Substitutions in an antibody Fv directed at a KTSC domain-containing protein

The target is a KTSC domain-containing protein from Pseudomonadota, possibly a single domain of it.

Target sequence: MKRRRVDSTNITSIGYDERTKILEIEFNSGSTYQYNNVPVSEYIKLINADSVGKHFHQNIKNNYGFKKL

Starting Fv, with VH and VL each numbered sequentially: VH: EVHLVESGGALVKPGGSLKLSCAASGFTFSNSQMSWVRQTPDKRLEWVATIYGKSGNTYYPDSVKGQFTISRDNAKNTLYLQMSSLKSEDTAMYYCSIHDDYGMEYWGQGTSVTVSS VL: DVLMTQTPLSLPVSLGDQASISCKSSQSIPSDPFMDDLEWYLQKPGQSPKLLVYKISERLSGVPDRFSGSGSGTDFTLKISRVEAEDLGTYYCFQSLYQPHAFGGGTKLEIK

The two are predicted to dock like this:
Amino acid sequence: MKRRRVDSTNITSIGYDERTKILEIEFNSGSTYQYNNVPVSEYIKLINADSVGKHFHQNIKNNYGFKKL
Amino acid sequence: EVHLVESGGALVKPGGSLKLSCAASGFTFSNSQMSWVRQTPDKRLEWVATIYGKSGNTYYPDSVKGQFTISRDNAKNTLYLQMSSLKSEDTAMYYCSIHDDYGMEYWGQGTSVTVSS
Amino acid sequence: DVLMTQTPLSLPVSLGDQASISCKSSQSIPSDPFMDDLEWYLQKPGQSPKLLVYKISERLSGVPDRFSGSGSGTDFTLKISRVEAEDLGTYYCFQSLYQPHAFGGGTKLEIK
């Protein structure tokens, strides 16, 4: 999945596939995670948040199932 | 205050079915990540199902996939675990829990399932 | 599947002793601030498990500071600096990073 770099203290890049509704997050460690059934509206909120890391923690991490790659 | 109460545990024969309930109060039920965890007689803990509040995604270990189904009824603030094709290794105390930012902070008291001839 | 191996299985102590419990995972747990989901639980006899430590080293509110979680990669430790009677029971580590989520086998902390 193609990802774009973001300005965050903890997250390096974020990708989204609207067809599959998979959100992909790369952390500064190089670890990559895929979140399932993420609506495009949630992705848009994440990428436009004042703090991408805080938005992820508060709204995504525990609300969507995921897989570590 | 968060309160979880499991029910529906019983003695069942191998091959039988059982549906457990977890009645919940004191939090926003529809948004919560909730899980079932079982404790076998040897005191081992095993995660057996999770449901995510917003997405409704469900996850299971391979040991119970296709055998157990987690579901929720938001109108009744109740979590369920449907168990089928029960085997003796499914004998355990079954707990429901809420996973928040810290982990599984809130647990019920458990309900006992025994699978025996 | 990720295996969580706890040692020892039984840890006899005298009150006031330091106790140290090991948990090893078969896969590395990265040091990501949001994804370092390694936790410690205590189950006292006749009770449900209770969360003590989350994110490897963070104590839940109300947990005494004699509990200390540490570790990285595959090796994790829970230390109790001065064991009190209320600390007795079975300790479990837990990871929810990899599916299936998994507990360690448990360590029973008991009086000599």

All structures and effects on binding described here come from computation, not experiment.

1. The starting Fv serves as the working design, and the first trial applies VH S55M in CDR-H2. The starting model has no reliable placement on the target, so the serine has no known partners. The substitution is predicted to leave binding about unchanged. The placement stays uncertain with the longer, nonpolar methionine, and serine remains.

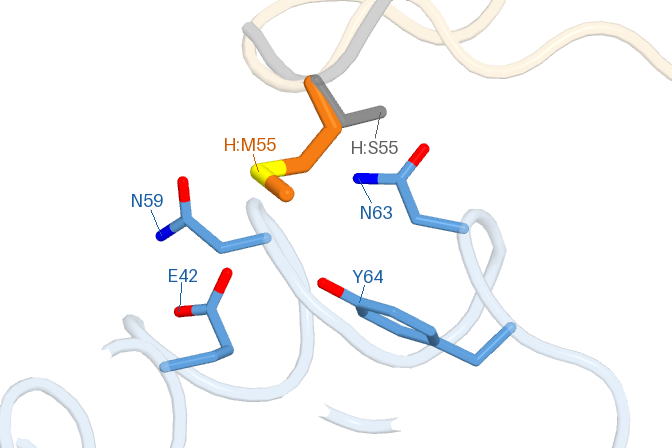
VH S55M near target E42, N59, N63 and Y64, with the old binder laid onto the new pose, the old side chain gray, the new one orange and target residues blue. These views use one predicted model apiece and draw its polar contacts as dashes; some don't hold up in repeat predictions, and the text doesn't count them.

2. VL L97D exchanges a CDR-L3 leucine, whose contacts are likewise unknown, for a small acidic residue. Relative to the working design, it is predicted to be detrimental to binding. No dependable pose emerges to show whether the added charge or the lost hydrophobic surface matters.

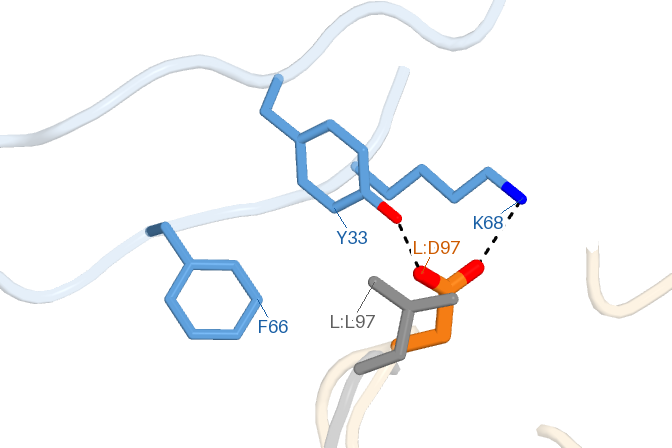
VL L97D with target Y33, F66 and K68.

3. VL L97A trims the same leucine to a methyl group. Carrying it, the Fv forms a weaker predicted interaction with the target. The pose is still unresolved, but alanine adds no charge, which suggests that the leucine itself contributes something.

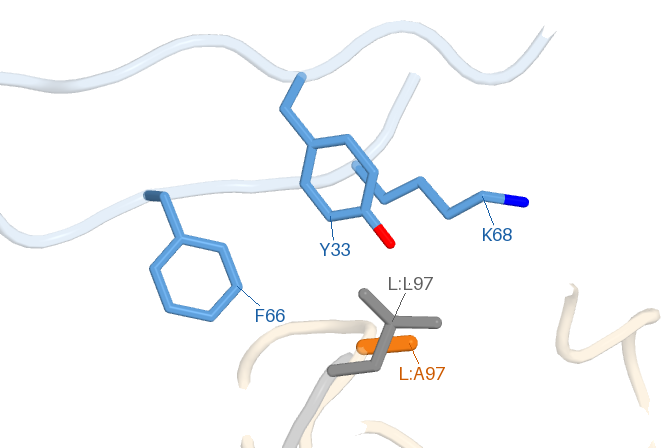
VL L97A with target Y33, F66 and K68.

4. VL D32I places a branched hydrocarbon in CDR-L1, replacing an aspartate with no established partners. Against the target, this makes for a worse predicted binder. Isoleucine cannot hydrogen bond through its side chain, a possible cause that the uncertain model cannot confirm.

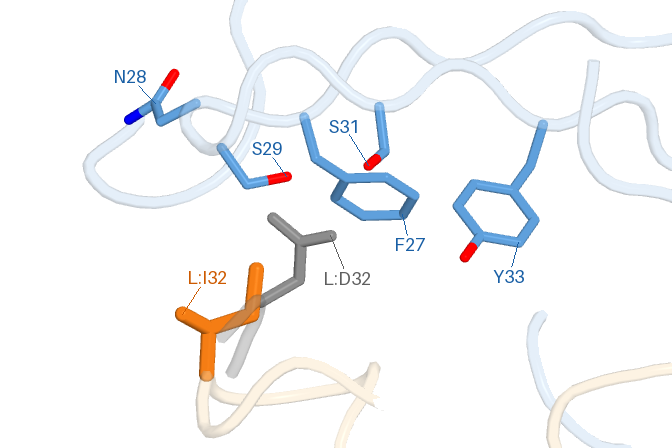
VL D32I with target F27, S29, S31 and Y33.

5. VL F34A removes an aromatic ring from CDR-L1, where contacts remain undefined. The substitution is expected to be detrimental to binding. Loss of packing surface is a plausible reason, although neither model settles on the target.

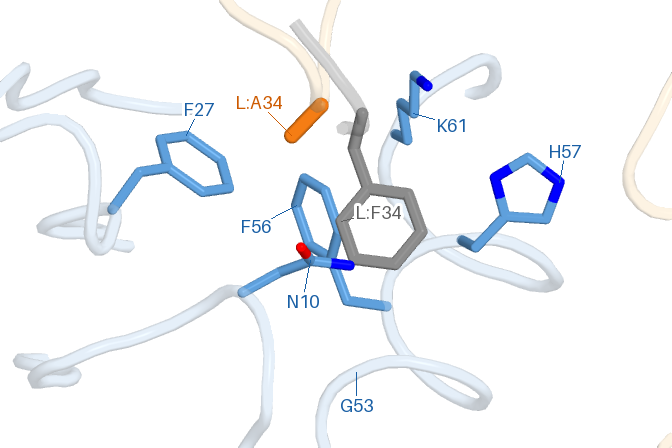
VL F34A with target N10, F27, F56 and H57.

6. VL D32E keeps the charge of the unplaced CDR-L1 aspartate and extends it by one methylene. The modelled interaction is weaker than that of the working design. The pose remains doubtful, but with both isoleucine and glutamate disfavored, this position may need a short reach as well as polarity.

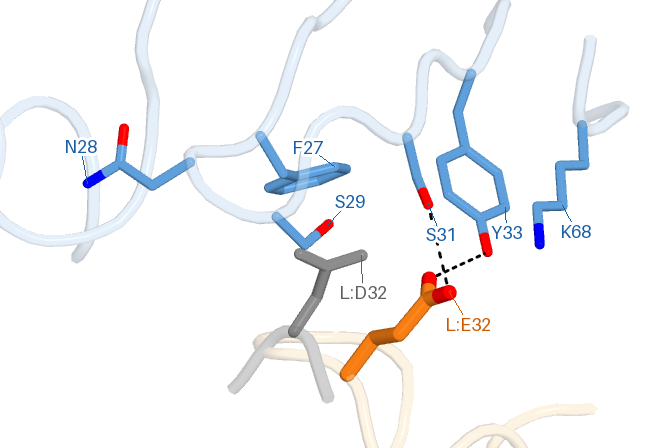
VL D32E with target F27, S29, S31 and Y33.

7. VL L97W puts a large aromatic residue in place of the CDR-L3 leucine, still without assigned contacts. It makes for a worse binder in the prediction. No trustworthy pose explains why, though leucine's advantage over aspartate, alanine and tryptophan points to a medium-sized hydrophobic side chain.

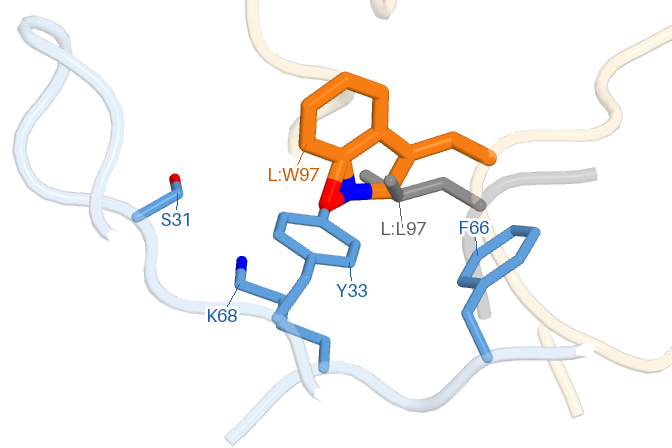
VL L97W with target S31, Y33, F66 and K68.

8. VL M35N replaces a flexible CDR-L1 methionine, whose partners are undetermined, with a shorter amide. Relative to the working design, it is predicted to impair binding. Nonpolar character may matter here, but the placement is too uncertain to say.

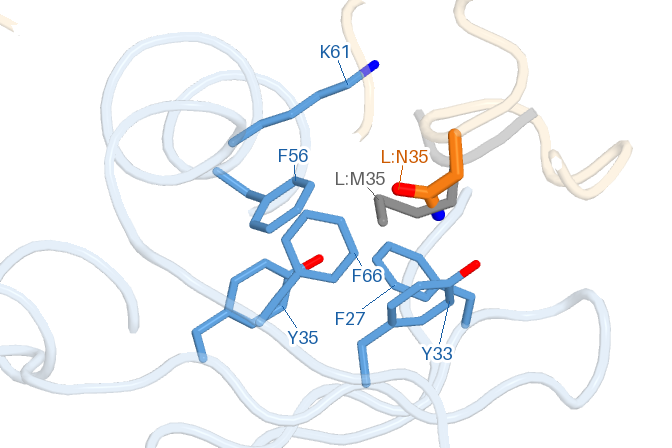
VL M35N with target F27, Y33, Y35 and F66.

9. VH Q33R lengthens a CDR-H1 glutamine with no identifiable contacts and gives it a positive charge. Carrying it, the Fv forms a far stronger predicted interaction, and this variant becomes the working design. Defined contacts now appear, with the arginine lying against target N62 and hydrogen bonding to it. Its reach and hydrogen-bond donors may anchor the Fv, apparently outweighing the nearby like charge of target K61.

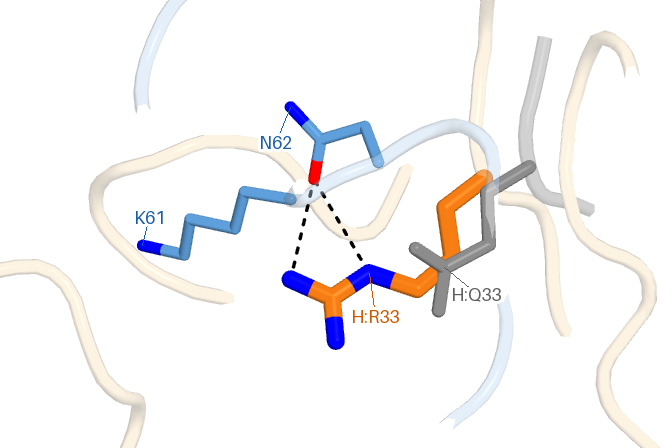
VH Q33R with target K61 and N62.

10. VH S55F replaces a serine that, in the working design, rests against target Y64 and hydrogen bonds to the main chain of target N63 through both its side chain and its backbone. The result is a far worse predicted binder, and serine stays. Phenylalanine still touches Y64 but makes neither bond. VH R33 and VH Y52 lose their packing on target N62, and VH K54 loses a backbone hydrogen bond to N63, while a new salt bridge from VH D101 to target K61 does not compensate. The ring probably disturbs a close polar fit. Methionine's earlier neutrality was seen before any such fit was established.

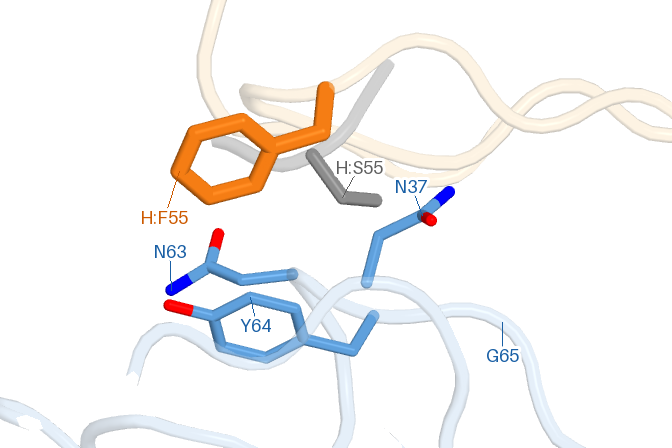
VH S55F with target N37, N63, Y64 and G65.

11. VH D101N neutralizes a CDR-H3 aspartate that hydrogen bonds to target H57 and N62, packs against H57 and makes a backbone hydrogen bond to target K61. The substitution is predicted to benefit binding and joins VH Q33R in the working design. Asparagine keeps these contacts except the hydrogen bond to H57, so the contacts alone do not explain the gain. A neutral amide may be less costly to withdraw from water than a carboxylate.

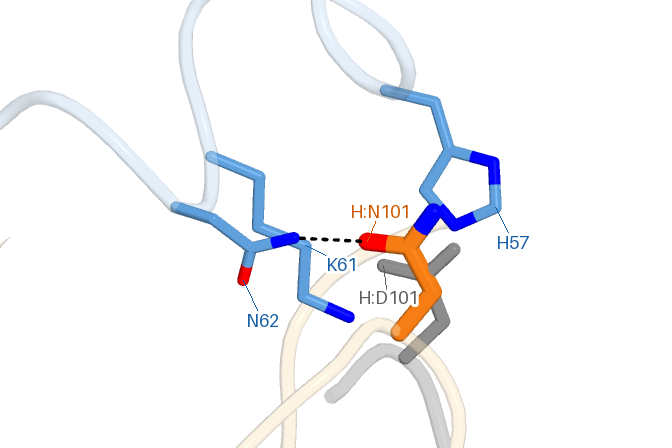
VH D101N with target H57, K61 and N62.

12. VH N57S shortens a CDR-H2 asparagine that lies against target G65 and hydrogen bonds to its backbone. The predicted interaction roughly matches that of the working design, which keeps asparagine. Serine gives up G65 and bonds to target N37, while VH Y59 loses its hydrogen bond to target N36. The polar contacts in this region seem to be exchangeable at little cost.

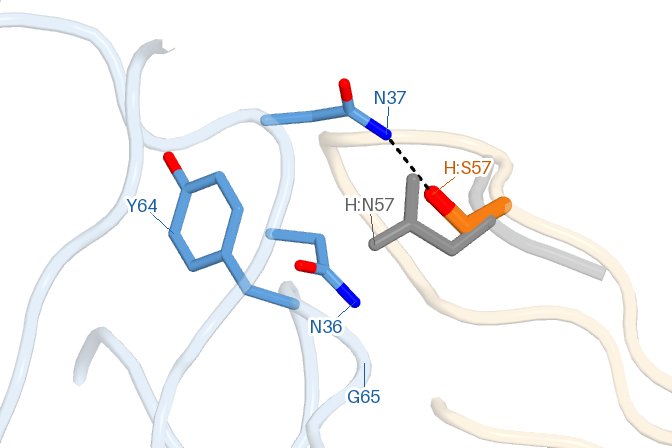
VH N57S with target N36, N37, Y64 and G65.

13. VH H99N alters a CDR-H3 histidine that only grazes target N62. Against the target, it makes for an essentially unchanged binder in the model, and histidine is retained. Asparagine has the same marginal contact, so the position probably contributes little directly.

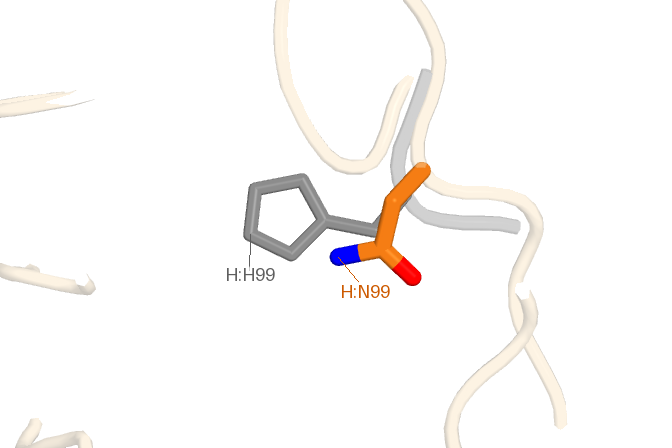
VH H99N, with no target residue close enough to be drawn.

14. VL D32I is now applied to the design carrying VH Q33R/D101N. Here the aspartate hydrogen bonds to target S29, S31 and Y33 and packs against target F27 and Y33. The substitution is predicted to be strongly detrimental and is discarded. Isoleucine preserves the packing but none of these hydrogen bonds. VH Y52 and VH K54 gain contacts, whereas VH Y59, VH N101 and VL P30 each lose one. The target's cluster of hydroxyl groups appears to favor a compact acceptor, which would also fit the earlier result with the longer glutamate.

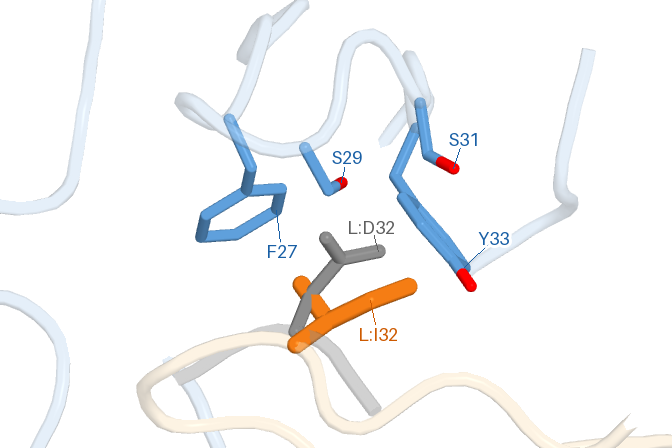
VL D32I with target F27, S29, S31 and Y33.

15. VL F34W enlarges a ring that sits against target N10, G53, F56 and H57, in a residue whose backbone hydrogen bonds to target K61. Carrying it, the Fv forms a stronger predicted interaction, and the working design takes up the substitution. Tryptophan retains all these contacts and also reaches target I11, F27 and V52, although VL M35 loses contact with target F56 and VL L97 with target K68. The indole probably fills a largely hydrophobic pocket more completely, consistent with the earlier penalty for alanine.

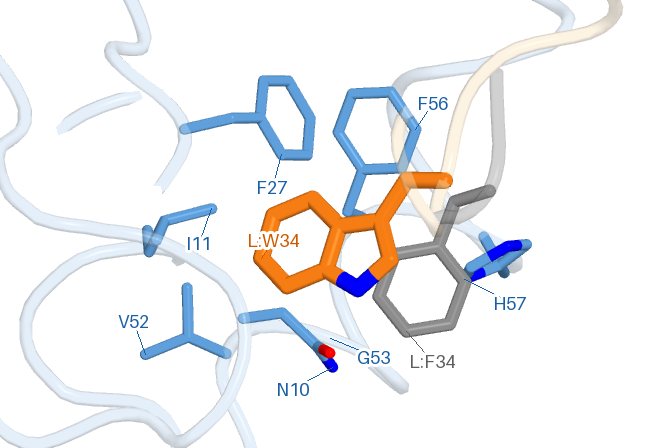
VL F34W with target N10, I11, F27, V52, G53, F56 and H57.

16. VH G53E adds an acidic side chain to a CDR-H2 glycine whose main chain hydrogen bonds to that of target N62. It makes for a far worse predicted binder, and glycine stays. The Fv adopts a different pose, in which the glutamate bonds to target Q58. The original arrangement may have no room for this side chain.

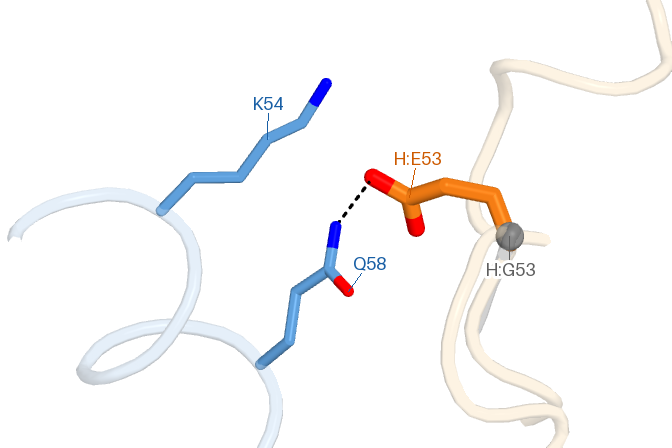
VH G53E with target K54 and Q58, the old binder laid onto the new pose.

17. VH G53N introduces a neutral amide at the same glycine, the backbone partner of target N62. Relative to the working design, it is expected to be highly detrimental to binding and is not kept. Asparagine finds no lasting contact. VH R33 loses its packing on N62, VH K54 its backbone bond to target N63 and VL W34 its contact with target V52, and new packing elsewhere does not make up the difference. Since both charged and neutral replacements fare badly, glycine's small size or backbone freedom is the likely requirement.

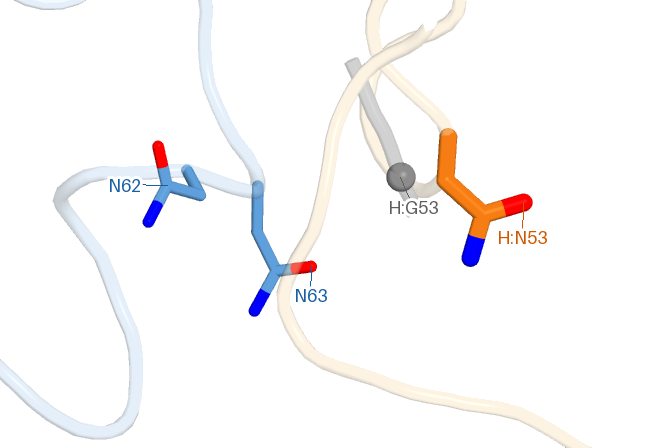
VH G53N with target N62 and N63.

18. VH N57S is tried in the design that includes VL F34W. The asparagine now hydrogen bonds to target N37, in addition to packing against target G65 and bonding to its backbone. The modelled interaction about matches that of the working design, so asparagine remains. Serine keeps only the N37 bond, suggesting that the G65 contacts add little.

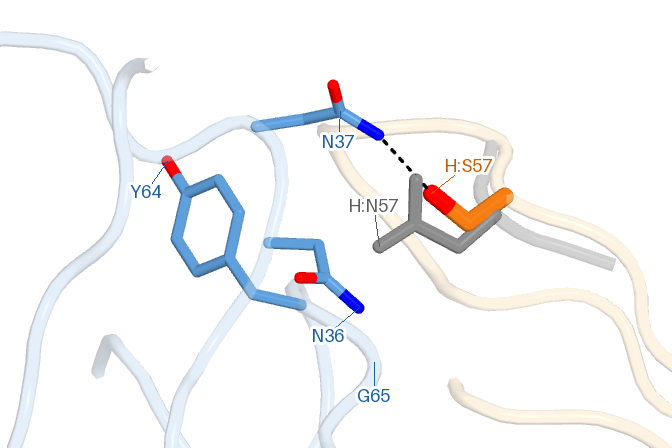
VH N57S with target N36, N37, Y64 and G65.

The best design overall combines VH Q33R/D101N with VL F34W. It is predicted to bind far better than the starting Fv, and its interface is modelled with confidence.

Final sequence: VH: EVHLVESGGALVKPGGSLKLSCAASGFTFSNSRMSWVRQTPDKRLEWVATIYGKSGNTYYPDSVKGQFTISRDNAKNTLYLQMSSLKSEDTAMYYCSIHDNYGMEYWGQGTSVTVSS VL: DVLMTQTPLSLPVSLGDQASISCKSSQSIPSDPWMDDLEWYLQKPGQSPKLLVYKISERLSGVPDRFSGSGSGTDFTLKISRVEAEDLGTYYCFQSLYQPHAFGGGTKLEIK

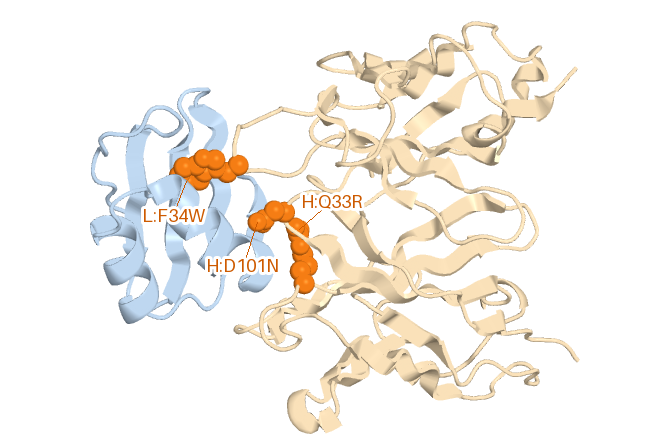
The final complex, with the target pale blue, the binder pale orange and the side chains that differ from the start shown as orange spheres.

The predictions favor a binder that meets two different surfaces of this target. The first is polar, centered on target K61 to G65, and is engaged mainly by VH. Arginine at VH 33 and a neutral amide at VH 101 both hydrogen bond to target N62. Glycine at VH 53 and serine at VH 55 pair with the backbone of target N62 and N63, while VH Y52 lies along this stretch and VH K54 forms a salt bridge with target E42. Side chains at VH 53 and an aromatic ring at VH 55 are best avoided, whereas VH 57 tolerates serine and VH 99 asparagine.

The second surface is rich in aromatic residues and is engaged by VL. The models favor tryptophan at VL 34, in the pocket lined by target I11, F27, V52 and F56, and aspartate at VL 32, facing the hydroxyls of target S29, S31 and Y33. Shrinking the former, or making the latter longer or nonpolar, is disfavored. VL M35 and VL L97 both pack against target Y33 and F66 and appear best left as medium-sized hydrophobic residues, although their replacements were tested only before a reliable pose had emerged.